The binder covers a surface of the ribonuclease P protein component from an Omnitrophica bacterium where helices meet a few strands, and where nonpolar side chains lie among arginines and lysines. Everything said here about binding, structures and outcomes alike, comes from computation rather than measurement.

Target sequence: MTKGSFTRKEHLKKNSLIRAVFDKGTPLKAKFITVYILKRKTDTQPNRVAFIIRKRLCDKRAVLRNRFRRVLREAYRRRKHLLSGGHDLIILGATIKKDTKSPVIERELRDVFKKYCKK

Starting minibinder, 77 residues in three helices: QESREALRRNFRRAWRYMVRLMRRLARRSRRRMRRREYENLRDDLLDIYAEGIENGESVEEIQEKFRRRAEEFKREQ

The two are predicted to dock like this:
């Protein structure tokens, strides 16, 4: 069991894989984030995730964008145990505000993952 | 169903356009044109793609938005 770590193999990096998540994944919208989830068919490897921050949220400031990515990553790290392995995810920061903290996003992820798993 | 497959084919065309555009802009910049700049551009294009799919936009509409963002990026250089 990981201690809430986030390793290199958990990063969704390849463009073709990211496209597949957008094209074929299940979109789940919450207040501050939208999560796209695609179950891999025959793969038991760890889940992989990409964090995307909408331009409007950061007003071109790279520091804010990096901070928002860290907020999403931290929230994911704490709640990823709710989703079994073999998934590729995109977590899009859609309406995150400057003062939004990871516990808020963490609760949204919990709700999204529970909704996804009920299906 | 044929319509679902046609939709996927259309989105794949827009995606390939985006990837080629990113490669061209990266080559033009040469040096690590600031990893943050590249990441911000990529996020913007991915956002355009995701909204286009969600809103059922045509490939041409999505590609035009990619072009406009790429032109913005060039001017920022």
């Amino acid at each position: 069991m990981t201690k809430g770590s986030f390793t290199r193999k958990e990063h969704l990096k390849k463009n073709s894989l990211i496209r597949a998540v957008f094209d074929k994944g299940t979109p789940l919208k919450a207040k501050f984030i939208t999560v796209y989830i695609l179950k891999r068919k025959t793969d038991t490897q760890p889940n992989r995730v990409a964090f995307i921050i909408r331009k409007r949220l950061c007003d071109k400031r790279a520091v804010l964008r990096n901070r928002f990515r860290r907020v999403l990553r931290e929230a994911y790290r704490r709640r990823k145990h709710l989703l079994s392995g073999g998934h590729d995810l995109i977590i899009l920061g859609a309406t995150i505000k400057k003062d939004t903290k990871s516990p808020v996003i963490e609760r949204e992820l919990r709700d999204v993952f529970k909704k996804y798993c009920k299906k | 169903q044929e319509s679902r497959e046609a939709l996927r084919r259309n989105f794949r065309r827009a995606w390939r356009y985006m990837v080629r555009l990113m490669r061209r802009l990266a080559r033009r910049s040469r040096r690590r044109m600031r990893r943050r700049e590249y990441e911000n551009l990529r996020d913007d294009l991915l956002d355009i793609y995701a909204e286009g799919i969600e809103n059922g936009e045509s490939v041409e509409e999505i590609q035009e938005k990619f072009r406009r963002r790429a032109e913005e990026f060039k001017r920022e250089q």

Each candidate adds mutations to the incumbent, the best design so far, and is compared with it. Mutations are always in the binder, and are carried forward only when their candidate becomes the incumbent.

Engineered into the starting design, L46T and E51D are predicted to loosen binding greatly. Binder L46, on helix 2, rests against target I18, F22 and I52, while binder E51 only grazes the target. The candidate cannot be placed reliably. A small polar threonine probably fills that nonpolar patch poorly, though E51D may share the blame.

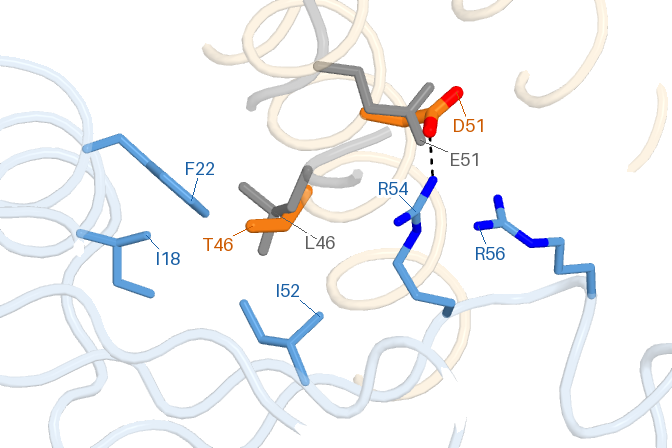
L46T and E51D near target I18, F22, I52, R54 and R56, with old side chains in gray, new ones in orange and target residues in blue. These views use one predicted model apiece and draw its polar contacts as dashes; the text counts only contacts that most of the models share.

Computationally, the candidate carrying F11L and N40I binds comparably to the incumbent. Isoleucine gives up the hydrogen bonds from binder N40 to target R65, which therefore seem dispensable here. On helix 1, leucine brushes target D23 as lightly as phenylalanine does.

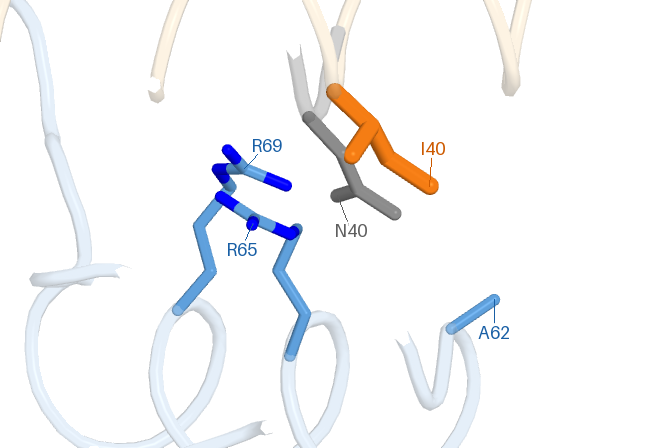
N40I near target A62, R65 and R69.

With A50T and E54R, predicted binding is diminished. In the incumbent, binder A50 sits against target F22 and binder E54 forms a salt bridge with target K29. The candidate's position is uncertain, but threonine could crowd the ring, and arginine could be repelled by the lysine.

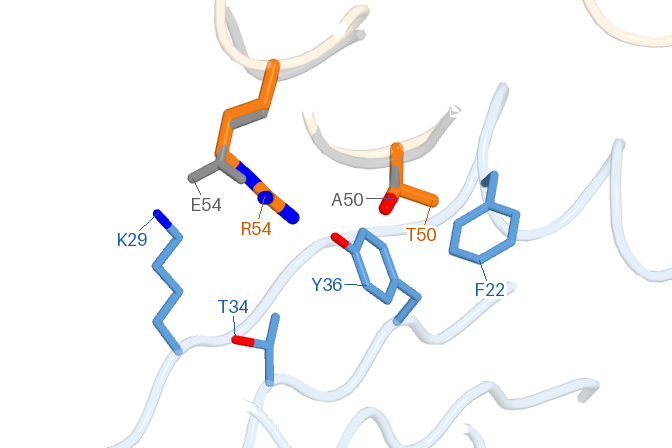
E54R and A50T, overlaid on the earlier design's pose, near target F22, K29, T34 and Y36.

Introducing D44N and L46K loosens modelled binding severely. Binder D44 lies against target K55 and pairs with target R65. Asparagine removes its charge, while lysine brings a charge to the nonpolar patch beneath binder L46. No dependable binding mode emerges, and either mutation could be responsible.

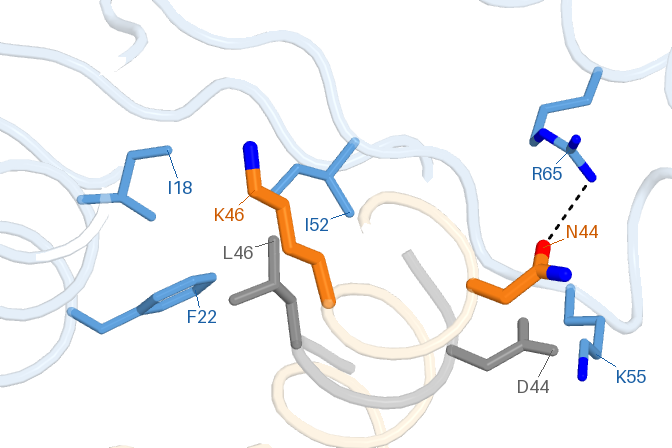
L46K and D44N near target I18, F22, I52, K55 and R65.

The candidate carrying R36Y and D44S compares unfavorably with the incumbent in the prediction. Tyrosine replaces an arginine touching target A62, and serine cannot form a salt bridge with target R65. Placement is again unreliable. A second setback on removing binder D44 suggests that its charge matters, although neither candidate isolates it.

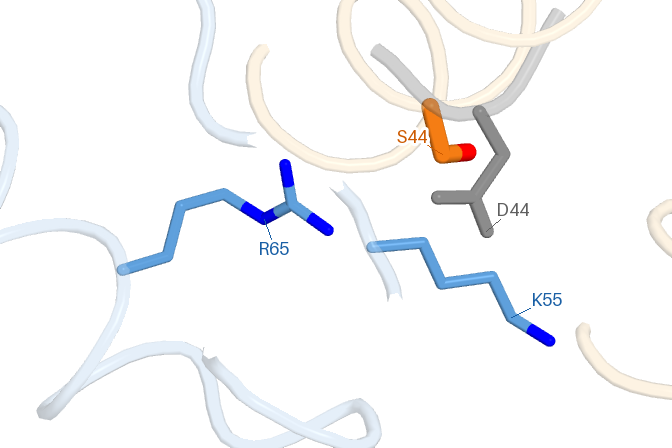
D44S near target K55 and R65.

With E54Q and R69V, computed binding is preserved. Glutamine loses the salt bridge to target K29 and only skims target Y36. On helix 3, valine removes a positive charge near target K55 and makes no lasting contact. The lost attraction and the relieved repulsion may cancel, or both may be minor.

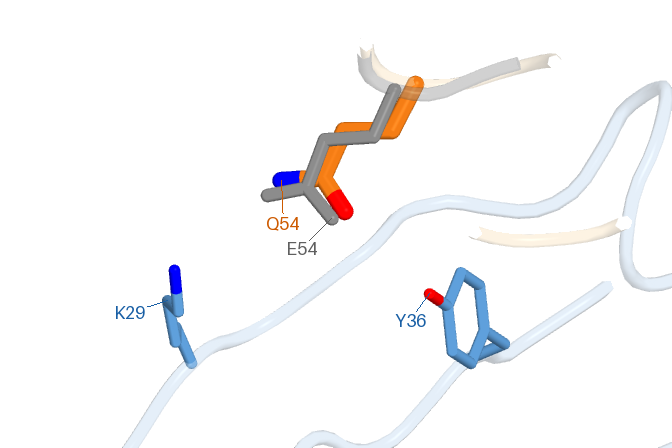
E54Q near target K29 and Y36.

Engineered into the incumbent, D43E and D47E are expected to preserve binding. The longer binder E43 keeps the contact with target I52 and the salt bridge to target R69, and adds a bridge to target R65 and a hydrogen bond to the target I53 backbone. Binder E47 still pairs with target R54. The extra contacts bring no evident benefit.

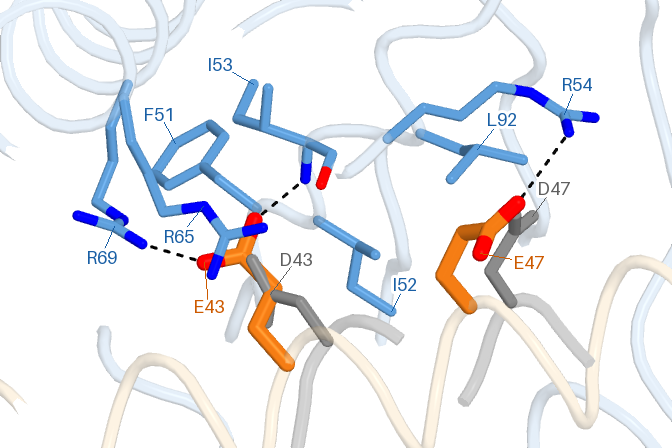
D43E and D47E near target I52, I53, R54, R65 and R69.

Computationally, the candidate with D47E and I53L binds about as well as the incumbent. Glutamate retains the salt bridge to target R54 and adds a hydrogen bond to the target K55 backbone. Leucine, like isoleucine, only grazes target F22 and D23, so the chemistry changes little.

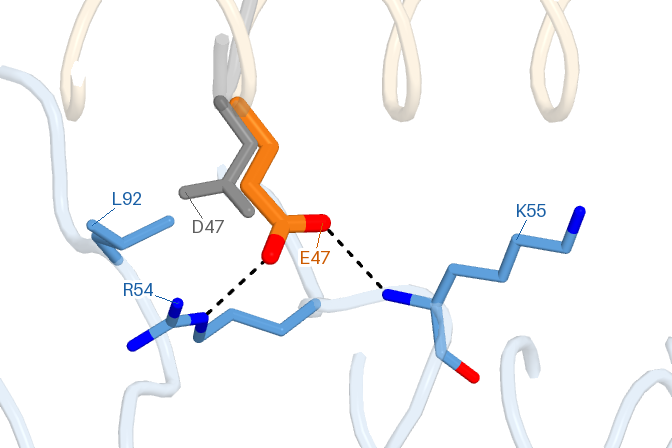
D47E near target R54, K55 and L92.

With E39Y and E72I, predicted binding is unchanged. Binder position 39 trades a faint contact with target R69 for one with target K13. Isoleucine abandons the helix 3 salt bridge to target K55, apparently at little cost, though binder R8 also gains a hydrogen bond to the target D23 backbone.

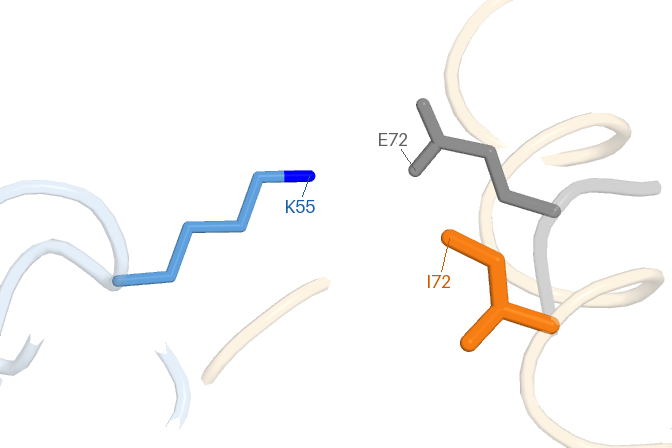
E72I near target K55.

Introducing Y49N and E51W is predicted to loosen binding sharply. Binder Y49 leans on target F22 and hydrogen bonds to target D23, while binder E51 lies loosely beside target R54 and R56. The candidate has no trustworthy placement. Losing the tyrosine ring, or putting a bulky indole in place of an acid near arginines, could account for this.

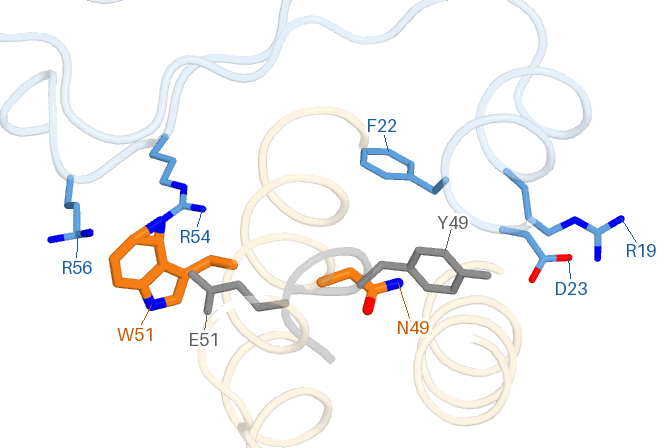
E51W and Y49N near target R19, F22, D23, R54 and R56.

In the model, the candidate carrying W15F and E57Y binds favorably and becomes the incumbent. Tryptophan touches target N15, I18 and R19; phenylalanine keeps N15 and R19, and binder V19 now reaches target N15. The smaller ring may let helix 1 settle better. Loop position 57 has no stable target contact before or after, but a contribution from it cannot be excluded.

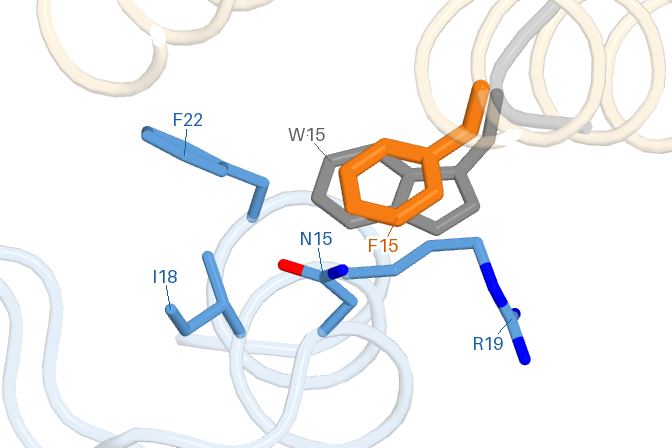
W15F near target N15, I18, R19 and F22.

With D47A and I53L, predicted binding is enhanced, and both are carried forward. Alanine still touches target R54 but loses the salt bridge, and leucine rests on target F22 as isoleucine does in the incumbent. Since I53L gave no gain alongside D47E, alanine is the likelier cause, although the background has changed. The contacts do not explain the gain; alanine's preference for helices may help.

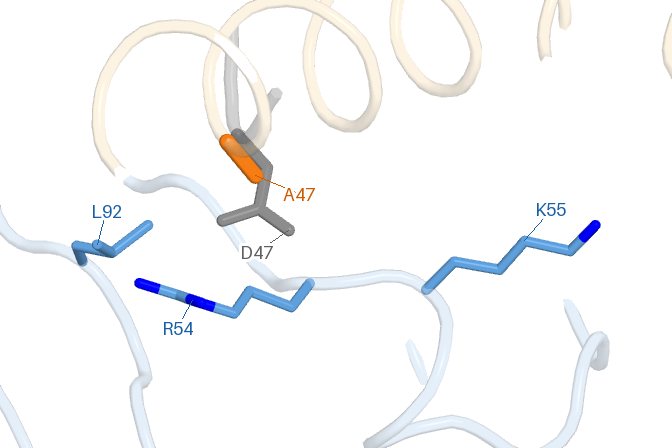
D47A near target R54, K55 and L92.

Engineered into the incumbent, D43N and Y49S tighten modelled binding, and both are kept. Asparagine exchanges the salt bridge to target R69 for a hydrogen bond, keeps target I52, and adds contact with target R65 and a hydrogen bond to the target I53 backbone. Serine gives up the tyrosine's contacts with target F22 and D23.

Helix 1 may compensate: binder F11 now meets target R19 and F22, and binder R12 leaves the like-charged target R19 for D23. Binder N40 loses a hydrogen bond to target R69, and binder E54 its bridge to target K29. The tyrosine appears dispensable here, which shifts suspicion for the earlier setback toward E51W.

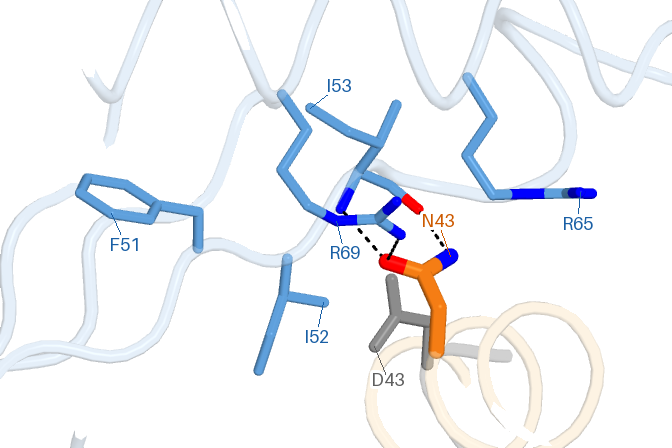
D43N near target F51, I52, I53, R65 and R69.

Computationally, the candidate carrying N40W and N43Q binds less well than the incumbent. Tryptophan loses the hold of binder N40 on target R65. Glutamine loses the hydrogen bonds of binder N43 and only brushes target F51 and R69. Binder D44, R69 and E72 all release target K55, while binder A50 and E54 reach target L92, suggesting a shifted pose. Isoleucine at 40 and glutamate at 43 were tolerated earlier, so neither lost bonds at 40 nor length at 43 is a full explanation.

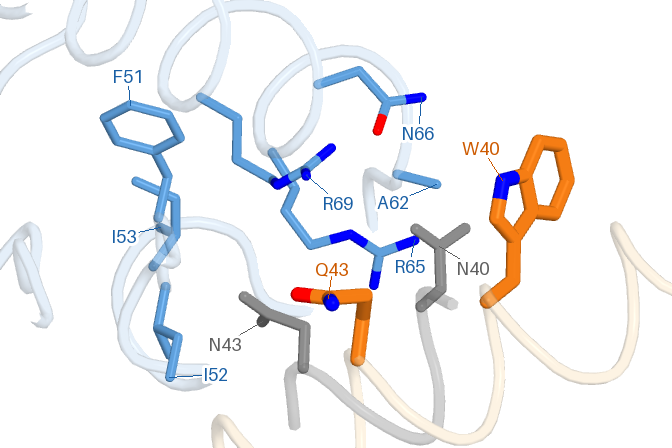
N43Q and N40W near target F51, I52, I53, R65 and R69.

With A26K and R42H, computed binding is enhanced, and this candidate becomes the incumbent. Histidine keeps the arginine's hydrogen bond to target N15 but drops the one to the target K13 backbone. Binder position 26 stays clear of the target. Less positive charge beside a basic surface may help, but the contacts alone show no advantage.

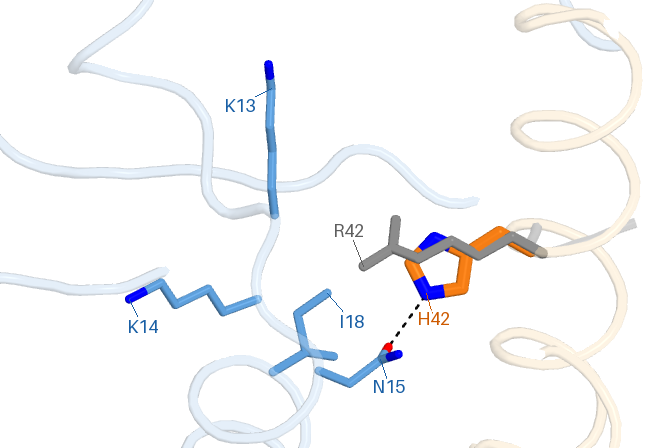
R42H near target K13, K14, N15 and I18.

Introducing E2I and N55K leaves predicted binding about the same. Binder position 2 remains off the interface, while the new lysine approaches the like-charged target R54. Binder E54 swaps a hydrogen bond to target Y36 for a salt bridge to target K29, perhaps offsetting the repulsion.

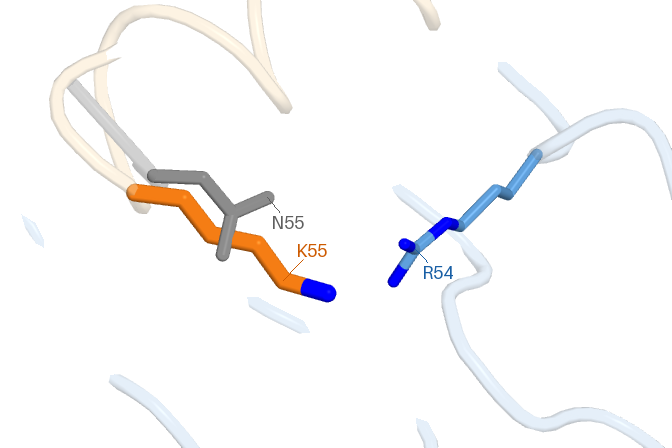
N55K near target R54.

The candidate carrying R30G and A70G binds comparably to the incumbent in the model. Neither position, in a loop and helix 3 respectively, engages the target before or after, which may explain why glycine is tolerated. Binder A47 gains contact with target R54.

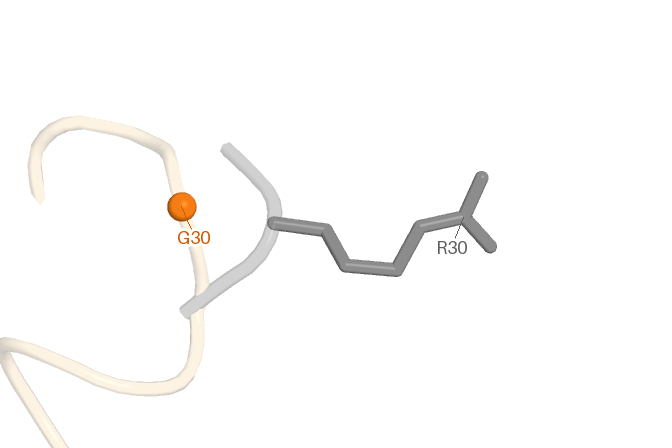
R30G, with no target residue close enough to be drawn.

With R36L and E72A, predicted binding is preserved. Leucine grazes target N66 as arginine does, and alanine removes the salt bridge to target K55. Binder N40 also loses a hydrogen bond to target R65. Both interactions again look expendable.

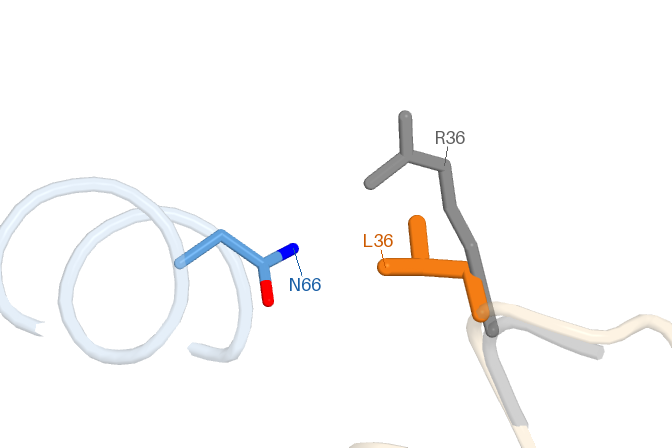
R36L near target N66.

The best design overall carries W15F, A26K, R42H, D43N, D47A, Y49S, I53L and E57Y. It is predicted to bind far better than the starting design, with a confidently modelled interface.

Final sequence: QESREALRRNFRRAFRYMVRLMRRLKRRSRRRMRRREYENLHNDLLAISAEGLENGYSVEEIQEKFRRRAEEFKREQ

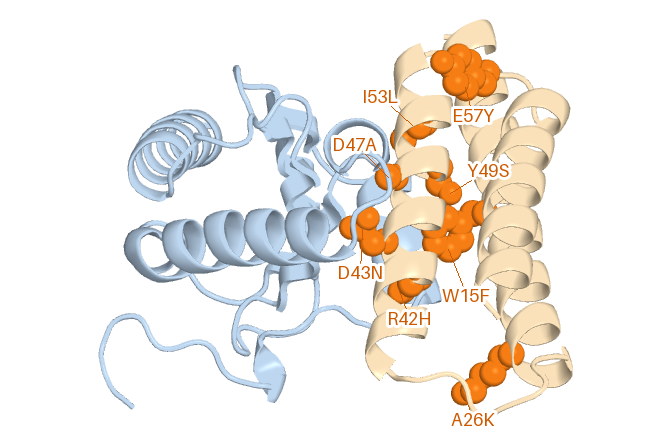
The whole final complex, with the target in pale blue, the binder in pale orange and side chains that differ from the start as orange spheres.

On this target, the predictions favor nonpolar cover for I18, F22 and I52: leucine at binder position 46, with alanine at 50 and leucine at 53 against target F22. On helix 1, they favor phenylalanines at 11 and 15 along target N15, I18, R19 and F22, with binder R12 pairing with target D23.

The basic side appears to need selective polar partners. The predictions favor aspartate at binder position 44 for target R65, asparagine at 43 for the target I53 backbone and R69, and histidine at 42 for target N15. Salt bridges from binder positions 47, 54 and 72 seem optional, and alanine serves at 47.

Because the mutations come in pairs, the cautions are inferences. The predictions argue against polar or charged residues at binder position 46, removing the acid at 44, tryptophan at 51, and the combinations A50T with E54R and N40W with N43Q.